# A nanobody against a DUF7683 domain from Emticicia

A glutamate lies on a strand of this target between a phenylalanine and a tyrosine, an acidic side chain in aromatic company. The target is a DUF7683 domain-containing protein from Emticicia, possibly just one domain of it, and the binder is a nanobody.

Target sequence: MEEVQRIIAYYNKESEDLVGEYPINLSLDILNTIFVPSPEDDIHLYFVYEIKENQATVLKKYTNIEFDFSNYSYFLECYNVSS

Starting nanobody: QVQLQESGGGLVAAGGSLRLSCAASGNIFTFGVLGWYRQAPGKERELVASIFRRGITNYADSVKGRFTISRDNAKNTVYLAMASLKPEDTAVYYCAAGRSALIDIDDLTEDDFNYWGQGTQVTVSS

Modelled complex:
Amino acid sequence: MEEVQRIIAYYNKESEDLVGEYPINLSLDILNTIFVPSPEDDIHLYFVYEIKENQATVLKKYTNIEFDFSNYSYFLECYNVSS
Amino acid sequence: QVQLQESGGGLVAAGGSLRLSCAASGNIFTFGVLGWYRQAPGKERELVASIFRRGITNYADSVKGRFTISRDNAKNTVYLAMASLKPEDTAVYYCAAGRSALIDIDDLTEDDFNYWGQGTQVTVSS
Repeated sequence: MEEVQRIIAYYNKESEDLVGEYPINLSLDILNTIFVPSPEDDIHLYFVYEIKENQATVLKKYTNIEFDFSNYSYFLECYNVSS
Repeated sequence: QVQLQESGGGLVAAGGSLRLSCAASGNIFTFGVLGWYRQAPGKERELVASIFRRGITNYADSVKGRFTISRDNAKNTVYLAMASLKPEDTAVYYCAAGRSALIDIDDLTEDDFNYWGQGTQVTVSS
């Protein structure tokens, strides 16, 4: 079983530099109500997914993130937890 | 799903420069890794340069200091700027994209790339 850490990463819209990240502990069941696997076989949401205002509206119910789409682009990202 | 198409190859004299482009049909900022491979006649395909979504780049020792990978997310295009070209750089160059951000930079292999272009020929004359 692969252990992963999911994050919401945000980037400066103009420079595209990574600004920061928020670790998240949302279940796949919740995440699959927010994100549609693309391609369809990414059912574990391992790929990078852009967070737009409609995803953010739902994510605000589970996180304390204050989204600022005027300055930042936000993405759901997943990476390995080394042990 | 995602299609990659290389361009910018051709014939160039040793010491010259070329810039390869790879146009993607999808949003390249959602890929975990983008890369350029090359295959010379009779040789195995080799990774030349890679760029991870967080901006980390990596290069084969044979091209360090001469090649630069970059991307323009607004144009859905990845580039390979090649300078100080040598005859041994002659190869078909392939653009490749990997879907997962789980990729370990130290363990990157061809299997981590899900989409491949059809290749563009670069020929460096002596």

All structures and binding effects here are computed, and none comes from a laboratory test. Numbering is sequential along each chain rather than by an antibody scheme. Substitutions are always in the nanobody, and each trial is made from, and compared with, the best design so far.

## The CDR loops and the target's strands

Q: The starting nanobody has no reliable placement on the target, so its contacts are unknown. What does T30->I + L102->F, in CDR1 and CDR3, do?

A: Predicted affinity increases, and both substitutions are kept. F102 rests against target Y79 and N80, while I30 grazes target V48. Extra hydrophobic surface may help seat the nanobody, though neither substitution can take sole credit.

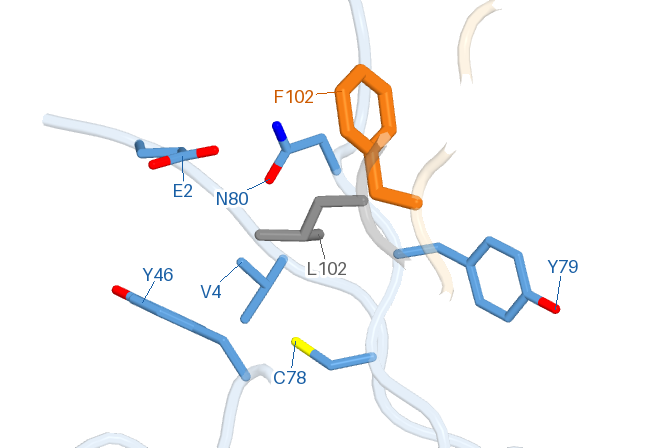
L102->F near target Y46, Y79 and N80, with the old side chain gray, the new one orange and target residues blue. Here and below, any dashes link polar atoms that lie close in one sampled model; only those that persist from model to model count as bonds in the text.

Q: In CDR2, R53 forms a salt bridge with target E77, hydrogen-bonds to Y11 and touches V48. N27 brushes target E50, and S100 brushes target Y46 and F47. How does N27->V + R53->Y + S100->M fare?

A: Computed binding goes down, and the placement becomes uncertain. Losing R53's polar contacts is a plausible cause, but the other substitutions could contribute.

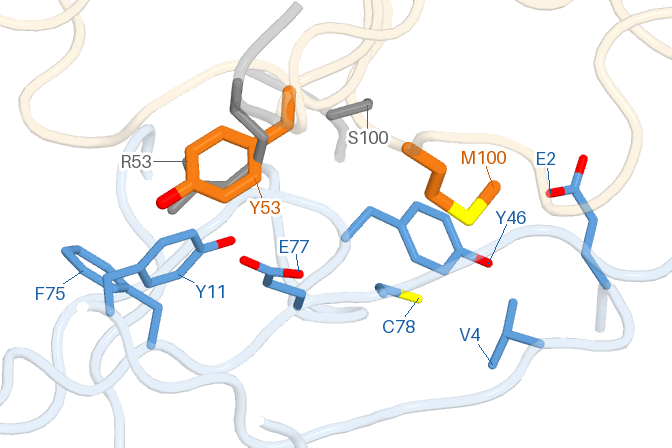
R53->Y and S100->M near target Y11, Y46 and E77.

Q: What about R53->Q + A101->I + F102->I? Besides R53's link to target E77, this involves A101, against target E77 and Y79, and F102, against target Y79 and N80.

A: The result is a predicted loss, with no dependable binding mode. Glutamine cannot form a salt bridge, and the branched isoleucines may fit poorly where a methyl group and a flat ring sat.

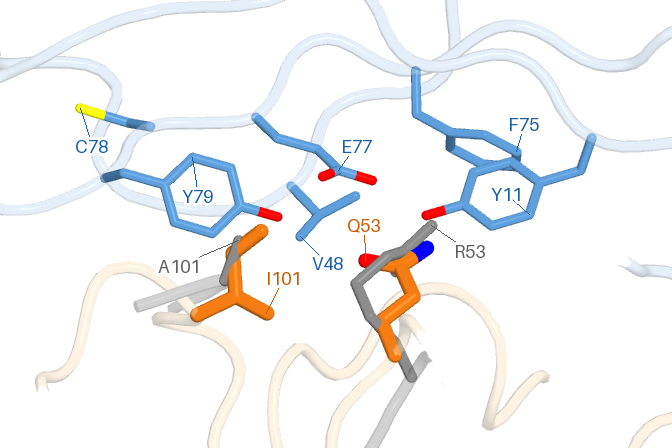
R53->Q and A101->I near target Y11, E77 and Y79.

Q: In CDR2, R54 forms salt bridges with target E21 and E77, hydrogen-bonds to Y79 and touches L18. What happens with R54->H?

A: Predicted binding is reduced, and the complex is no longer well defined. Histidine is shorter and mostly neutral, so it probably cannot span the glutamates as arginine does.

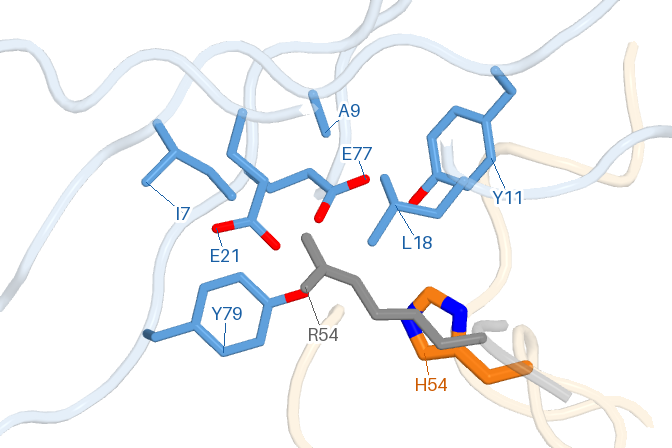
R54->H near target L18, E21, E77 and Y79.

## CDR3 and the surface around target F47 and Y79

Q: A101 tucks its methyl group against target E77 and Y79. What does A101->Y bring?

A: Predicted affinity decreases, and the nanobody has no settled position. The likely reason is too little room for a large ring.

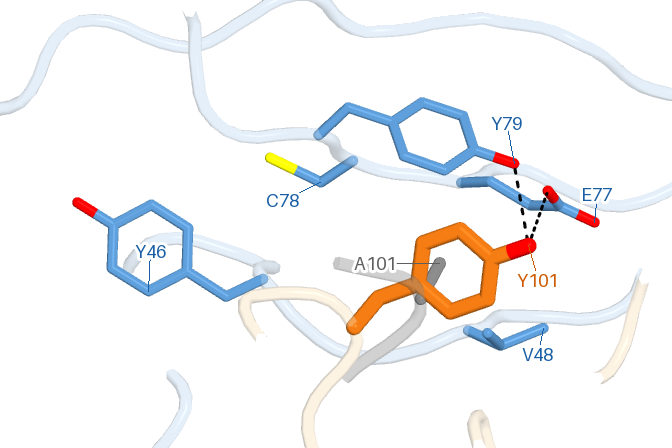
A101->Y near target E77, C78 and Y79.

Q: R99 hydrogen-bonds to the backbone of target S38 and V48, including a backbone-to-backbone bond with V48, and lies against F47. What follows from R99->N?

A: A predicted loss follows, with no reliable placement. Asparagine can donate hydrogen bonds, but it probably lacks the length to reach that backbone while covering the ring of target F47.

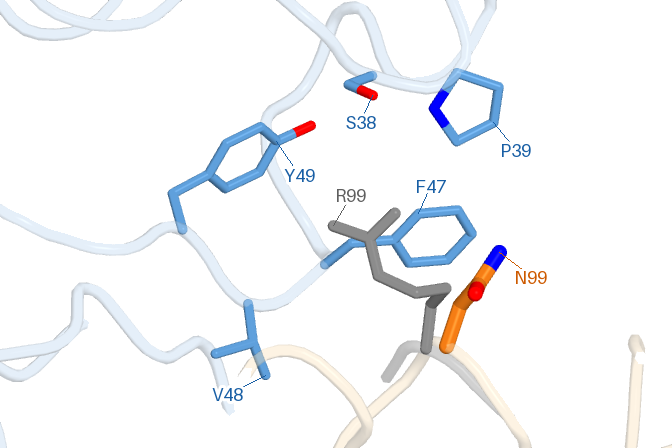
R99->N near target S38, F47 and V48.

Q: How about R99->L + F102->M + N114->G? R99 holds the target backbone at S38 and V48, F102 meets target Y79 and N80, and N114 skims target F47.

A: Computed binding falls, leaving the arrangement uncertain. Leucine's side chain cannot hydrogen-bond, methionine has no ring and glycine may loosen the loop, so any of them could matter.

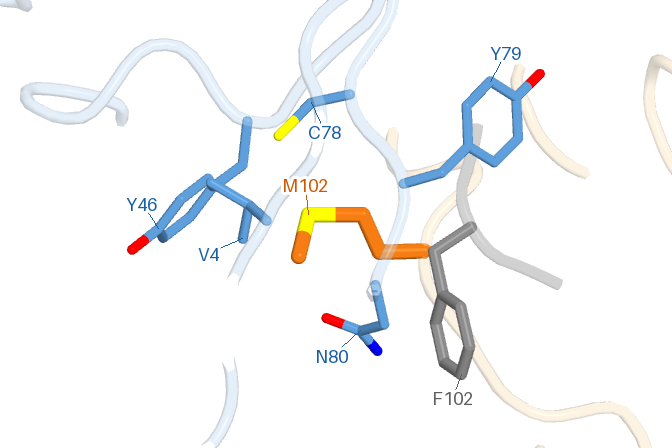
F102->M near target Y46, Y79 and N80.

Q: S100 makes only slight contact with target Y46 and F47. What does S100->T do?

A: Predicted binding is essentially unchanged, so serine stays. T100 sits against target F47, but the added methyl group brings no clear benefit here.

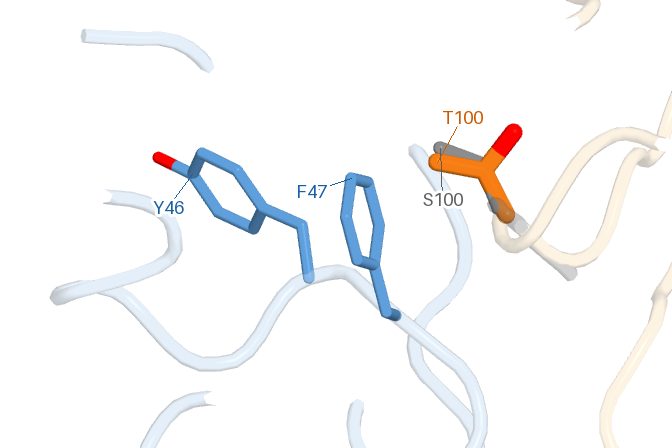
S100->T beside target Y46 and F47.

Q: R99->T + F102->L replaces the arginine at target S38, F47 and V48 and the ring at target Y79 and N80. What is the effect?

A: Predicted affinity drops, and no clear binding mode remains. Threonine is probably too short to replace R99, and returning to the original leucine may cost packing as well.

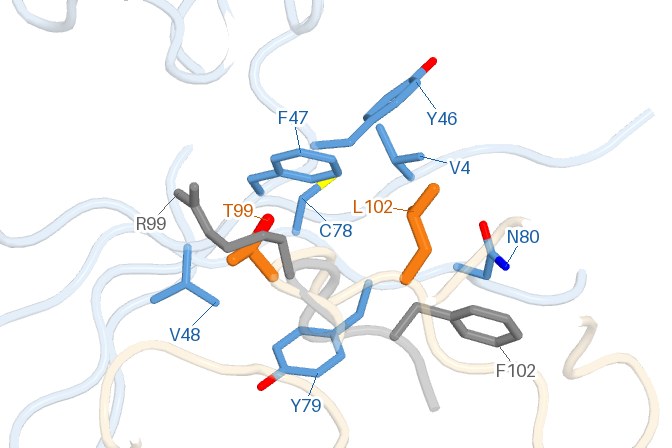
F102->L and R99->T near target F47, V48, Y79 and N80.

Q: N27 brushes target E50, A101 touches target E77 and Y79, and F102 touches target Y79 and N80. How does N27->Y + A101->K + F102->L do?

A: Predicted binding is reduced, again without a dependable placement. Lysine might seem a natural partner for target E77, but it may crowd position 101, as tyrosine appears to. Its effect cannot be separated from the others.

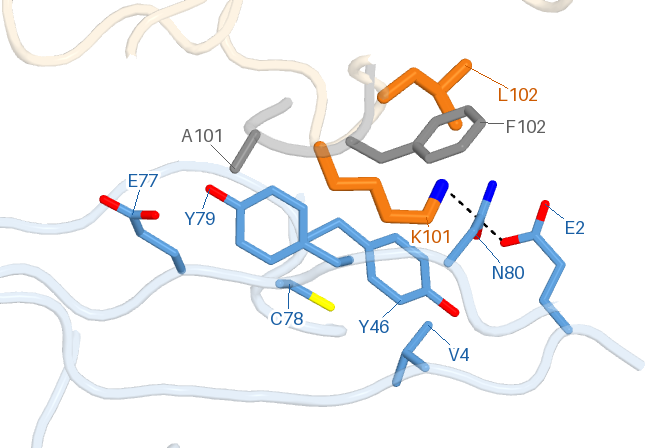
A101->K and F102->L near target E77, Y79 and N80.

## The face around target Y11, V48 and E77

Q: In CDR1, F29 lies against target Y11 and F75, while G32 has no lasting contact. R53 engages target Y11, V48 and E77. What comes of F29->H + G32->R + R53->H?

A: Computed binding goes up, and all three are carried forward. R32 hydrogen-bonds to the backbone of target Y46 and C78 and rests on V48. H53 hydrogen-bonds to target Y11 and E77 and also touches V48 and F75, while H29 keeps contact with F75.

Elsewhere, framework R71 gains a salt bridge and N73 a backbone hydrogen bond with target E16, although D72 brings a like charge close to it. R99 loses its backbone-to-backbone bond, and A101 leaves target E77 and Y79. The new hydrogen bonds plausibly outweigh these costs, but the credit belongs to the set.

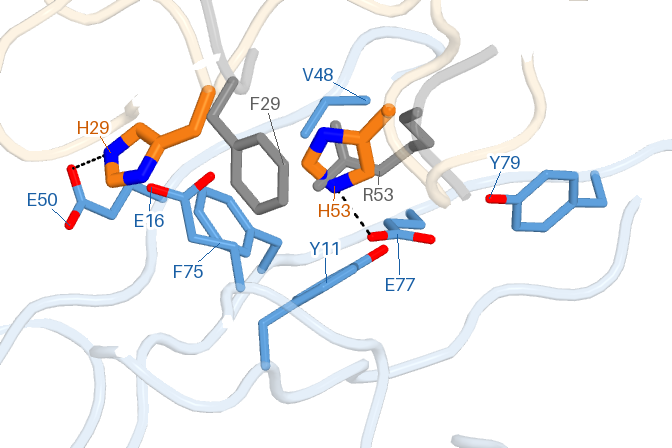
R53->H and F29->H near target Y11, F75 and E77.

Q: R54 bridges target E21 and E77 and contacts L18 and Y79, and A101 now rests on target F47. What does R54->K + A101->S do?

A: Predicted affinity decreases sharply. K54 keeps the salt bridge to target E21 and touches Y79 but loses E77 and L18, while S101 shifts to target Y46. Lysine's single amino group seems unable to match arginine's broad guanidinium, though serine may share the blame.

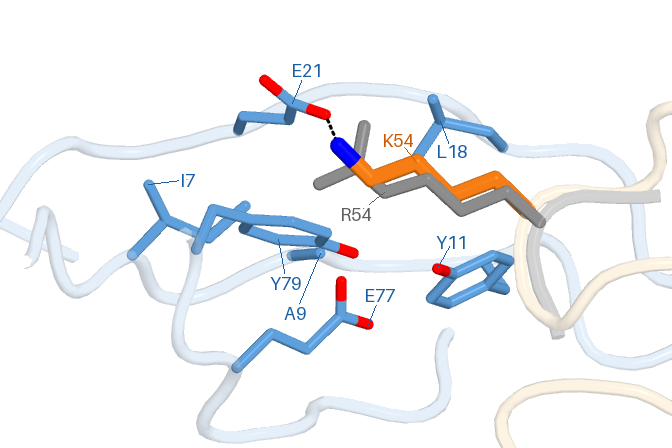
R54->K near target E21, E77 and Y79.

Q: R32 binds the backbone of target Y46 and C78, and F102 now nestles among target V4, Y46, C78, Y79 and N80. How does R32->Y + F102->Y fare?

A: The predicted loss is large. Y32 keeps the backbone bonds and touches target F47, V48 and Y79, but Y102 retains only N80. R71 also loses target E16, H53 loses F75 and A101 loses F47. The added hydroxyl at 102 may suit its largely hydrophobic niche poorly, or Y32 may displace neighboring residues.

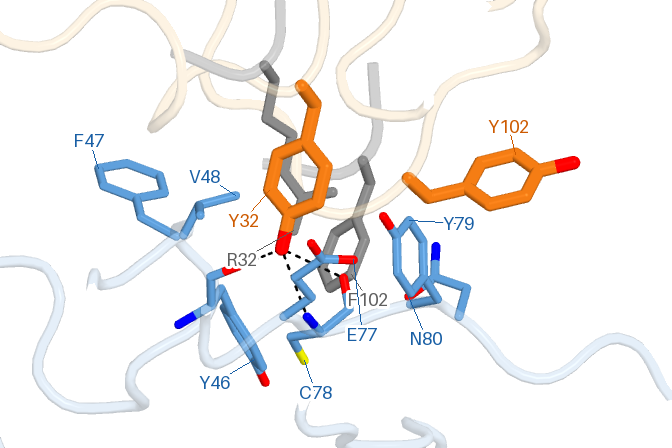
R32->Y and F102->Y near target Y46, C78, Y79 and N80.

Q: I30 grazes target V48, E50 and F75, R54 pairs with target E21 and E77, and R99 bonds to the target backbone at S38 and V48. What about I30->V + R54->F + R99->K?

A: Computed binding goes down steeply, and the placement is unresolved. Phenylalanine cannot form R54's salt bridges, a likely cause, although the two conservative substitutions may add to it.

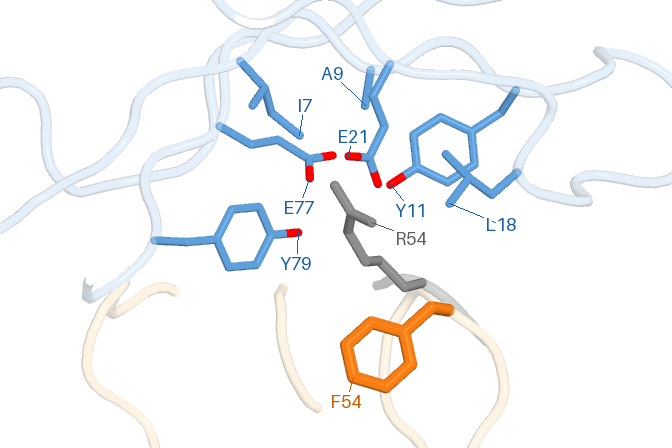
R54->F near target L18, E21, E77 and Y79.

Q: I30->F + R54->Q + F102->M alters the light contact near target F75, the salt bridges to target E21 and E77, and the ring beside target Y79. What results?

A: Predicted binding is greatly reduced, with no reliable complex. Neutral glutamine and flexible methionine each give up a feature of the existing fit, and the larger residue at 30 may also interfere.

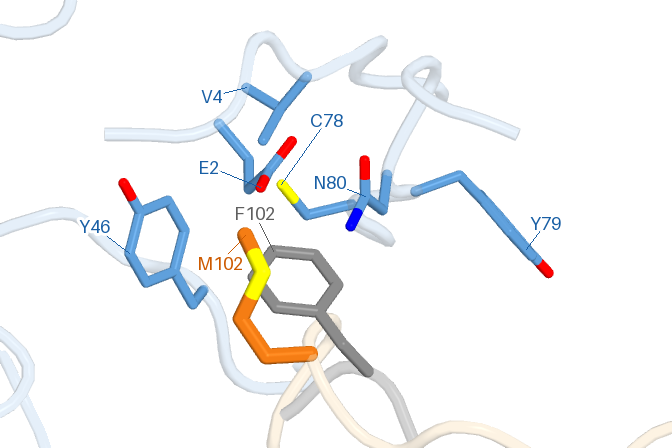
F102->M near target V4, Y46, Y79 and N80.

## CDR1 near target E50, and the neighboring loops

Q: I30 only skims target V48, E50 and F75. What happens with I30->R?

A: Predicted affinity falls sharply, and the nanobody loses its defined position despite the nearby glutamate. Such light contacts do not explain this. Isoleucine may instead support the shape of CDR1.

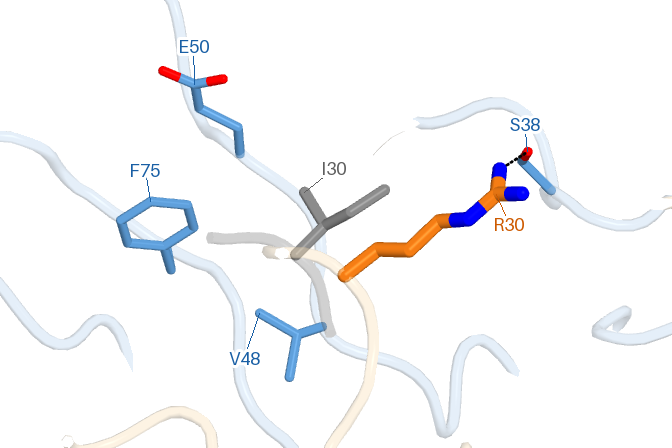
I30->R near target V48, E50 and F75.

Q: N27 now hydrogen-bonds to target E50, A101 touches target F47, and F102 occupies the niche by target Y46 and Y79. What does N27->W + A101->M + F102->I yield?

A: It yields a large predicted loss and an uncertain binding mode. Added bulk at 27 and 101 or the missing ring at 102 could each be responsible.

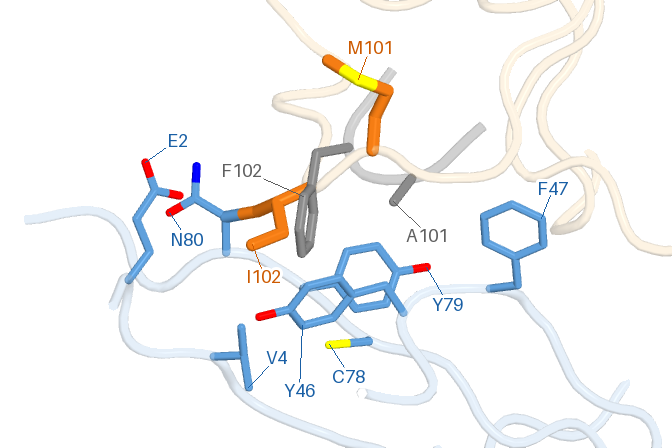
F102->I and A101->M near target Y46, F47 and Y79.

Q: R32 reaches the backbone of target Y46 and C78, and R54 spans target E21 and E77. How does R32->S + R54->K do?

A: Computed binding goes far down. S32 makes no lasting contact, probably because it is too short. K54 holds target E21 and Y79 but again misses E77, which suggests that charge alone is not enough there.

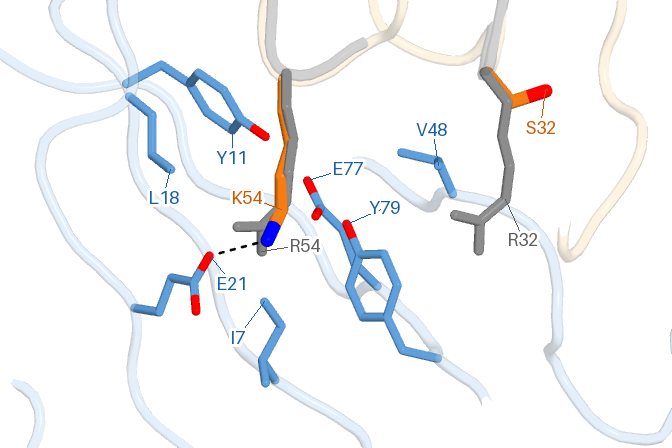
R54->K and R32->S near target E21, V48, E77 and Y79.

Q: With H29, R32 and H53 in place, S100 just brushes target F47. What does S100->T do in this setting?

A: Predicted affinity increases greatly, and the substitution is kept. T100 still only brushes target F47, so its contacts do not explain the gain. Branched threonine may steady CDR3 in this arrangement. The same substitution was neutral earlier, so its effect appears to depend on the surrounding residues.

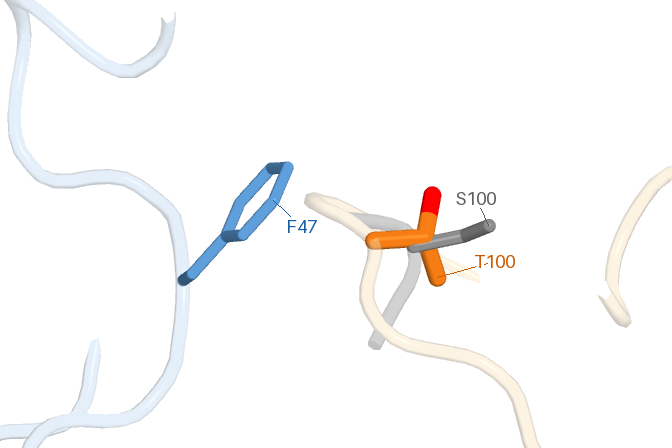
S100->T beside target F47.

## The whole interface

The best design overall carries F29->H + T30->I + G32->R + R53->H + S100->T + L102->F. Its predicted binding is far better than that of the start, and its modelled interface is confident.

Final nanobody: QVQLQESGGGLVAAGGSLRLSCAASGNIHIFRVLGWYRQAPGKERELVASIFHRGITNYADSVKGRFTISRDNAKNTVYLAMASLKPEDTAVYYCAAGRTAFIDIDDLTEDDFNYWGQGTQVTVSS

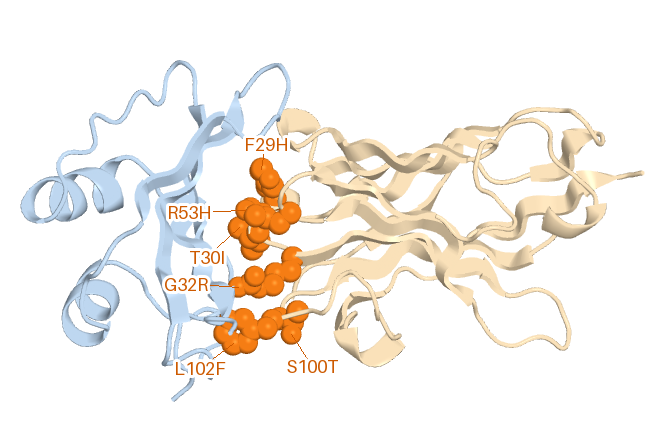
The final complex, with the target pale blue, the nanobody pale orange and the side chains that differ from the start as orange spheres.

The predictions favor a binder that combines polar reach with close aromatic packing. In CDR2, that means arginine at 54 to span target E21 and E77, and histidine at 53 to hydrogen-bond with target Y11 and E77. Long hydrogen-bond donors, R32 and R99, reach the target backbone at Y46 and C78 and at S38 and V48, respectively.

In CDR3, the predictions favor threonine at 100, a small alanine at 101 against target Y46 and F47, and phenylalanine at 102 among target V4, Y46, C78, Y79 and N80. Around the edge, nanobody N27 bonds to target E50, H29 meets target Y11 and F75, and N73 bonds to target E16.

The clearest things to avoid, each a predicted loss on its own, are histidine at 54, asparagine at 99, tyrosine at 101 and arginine at 30. Designs that replace R32 or F102, or put lysine at 54, also fare worse in the predictions, though those substitutions appear only in combination with others.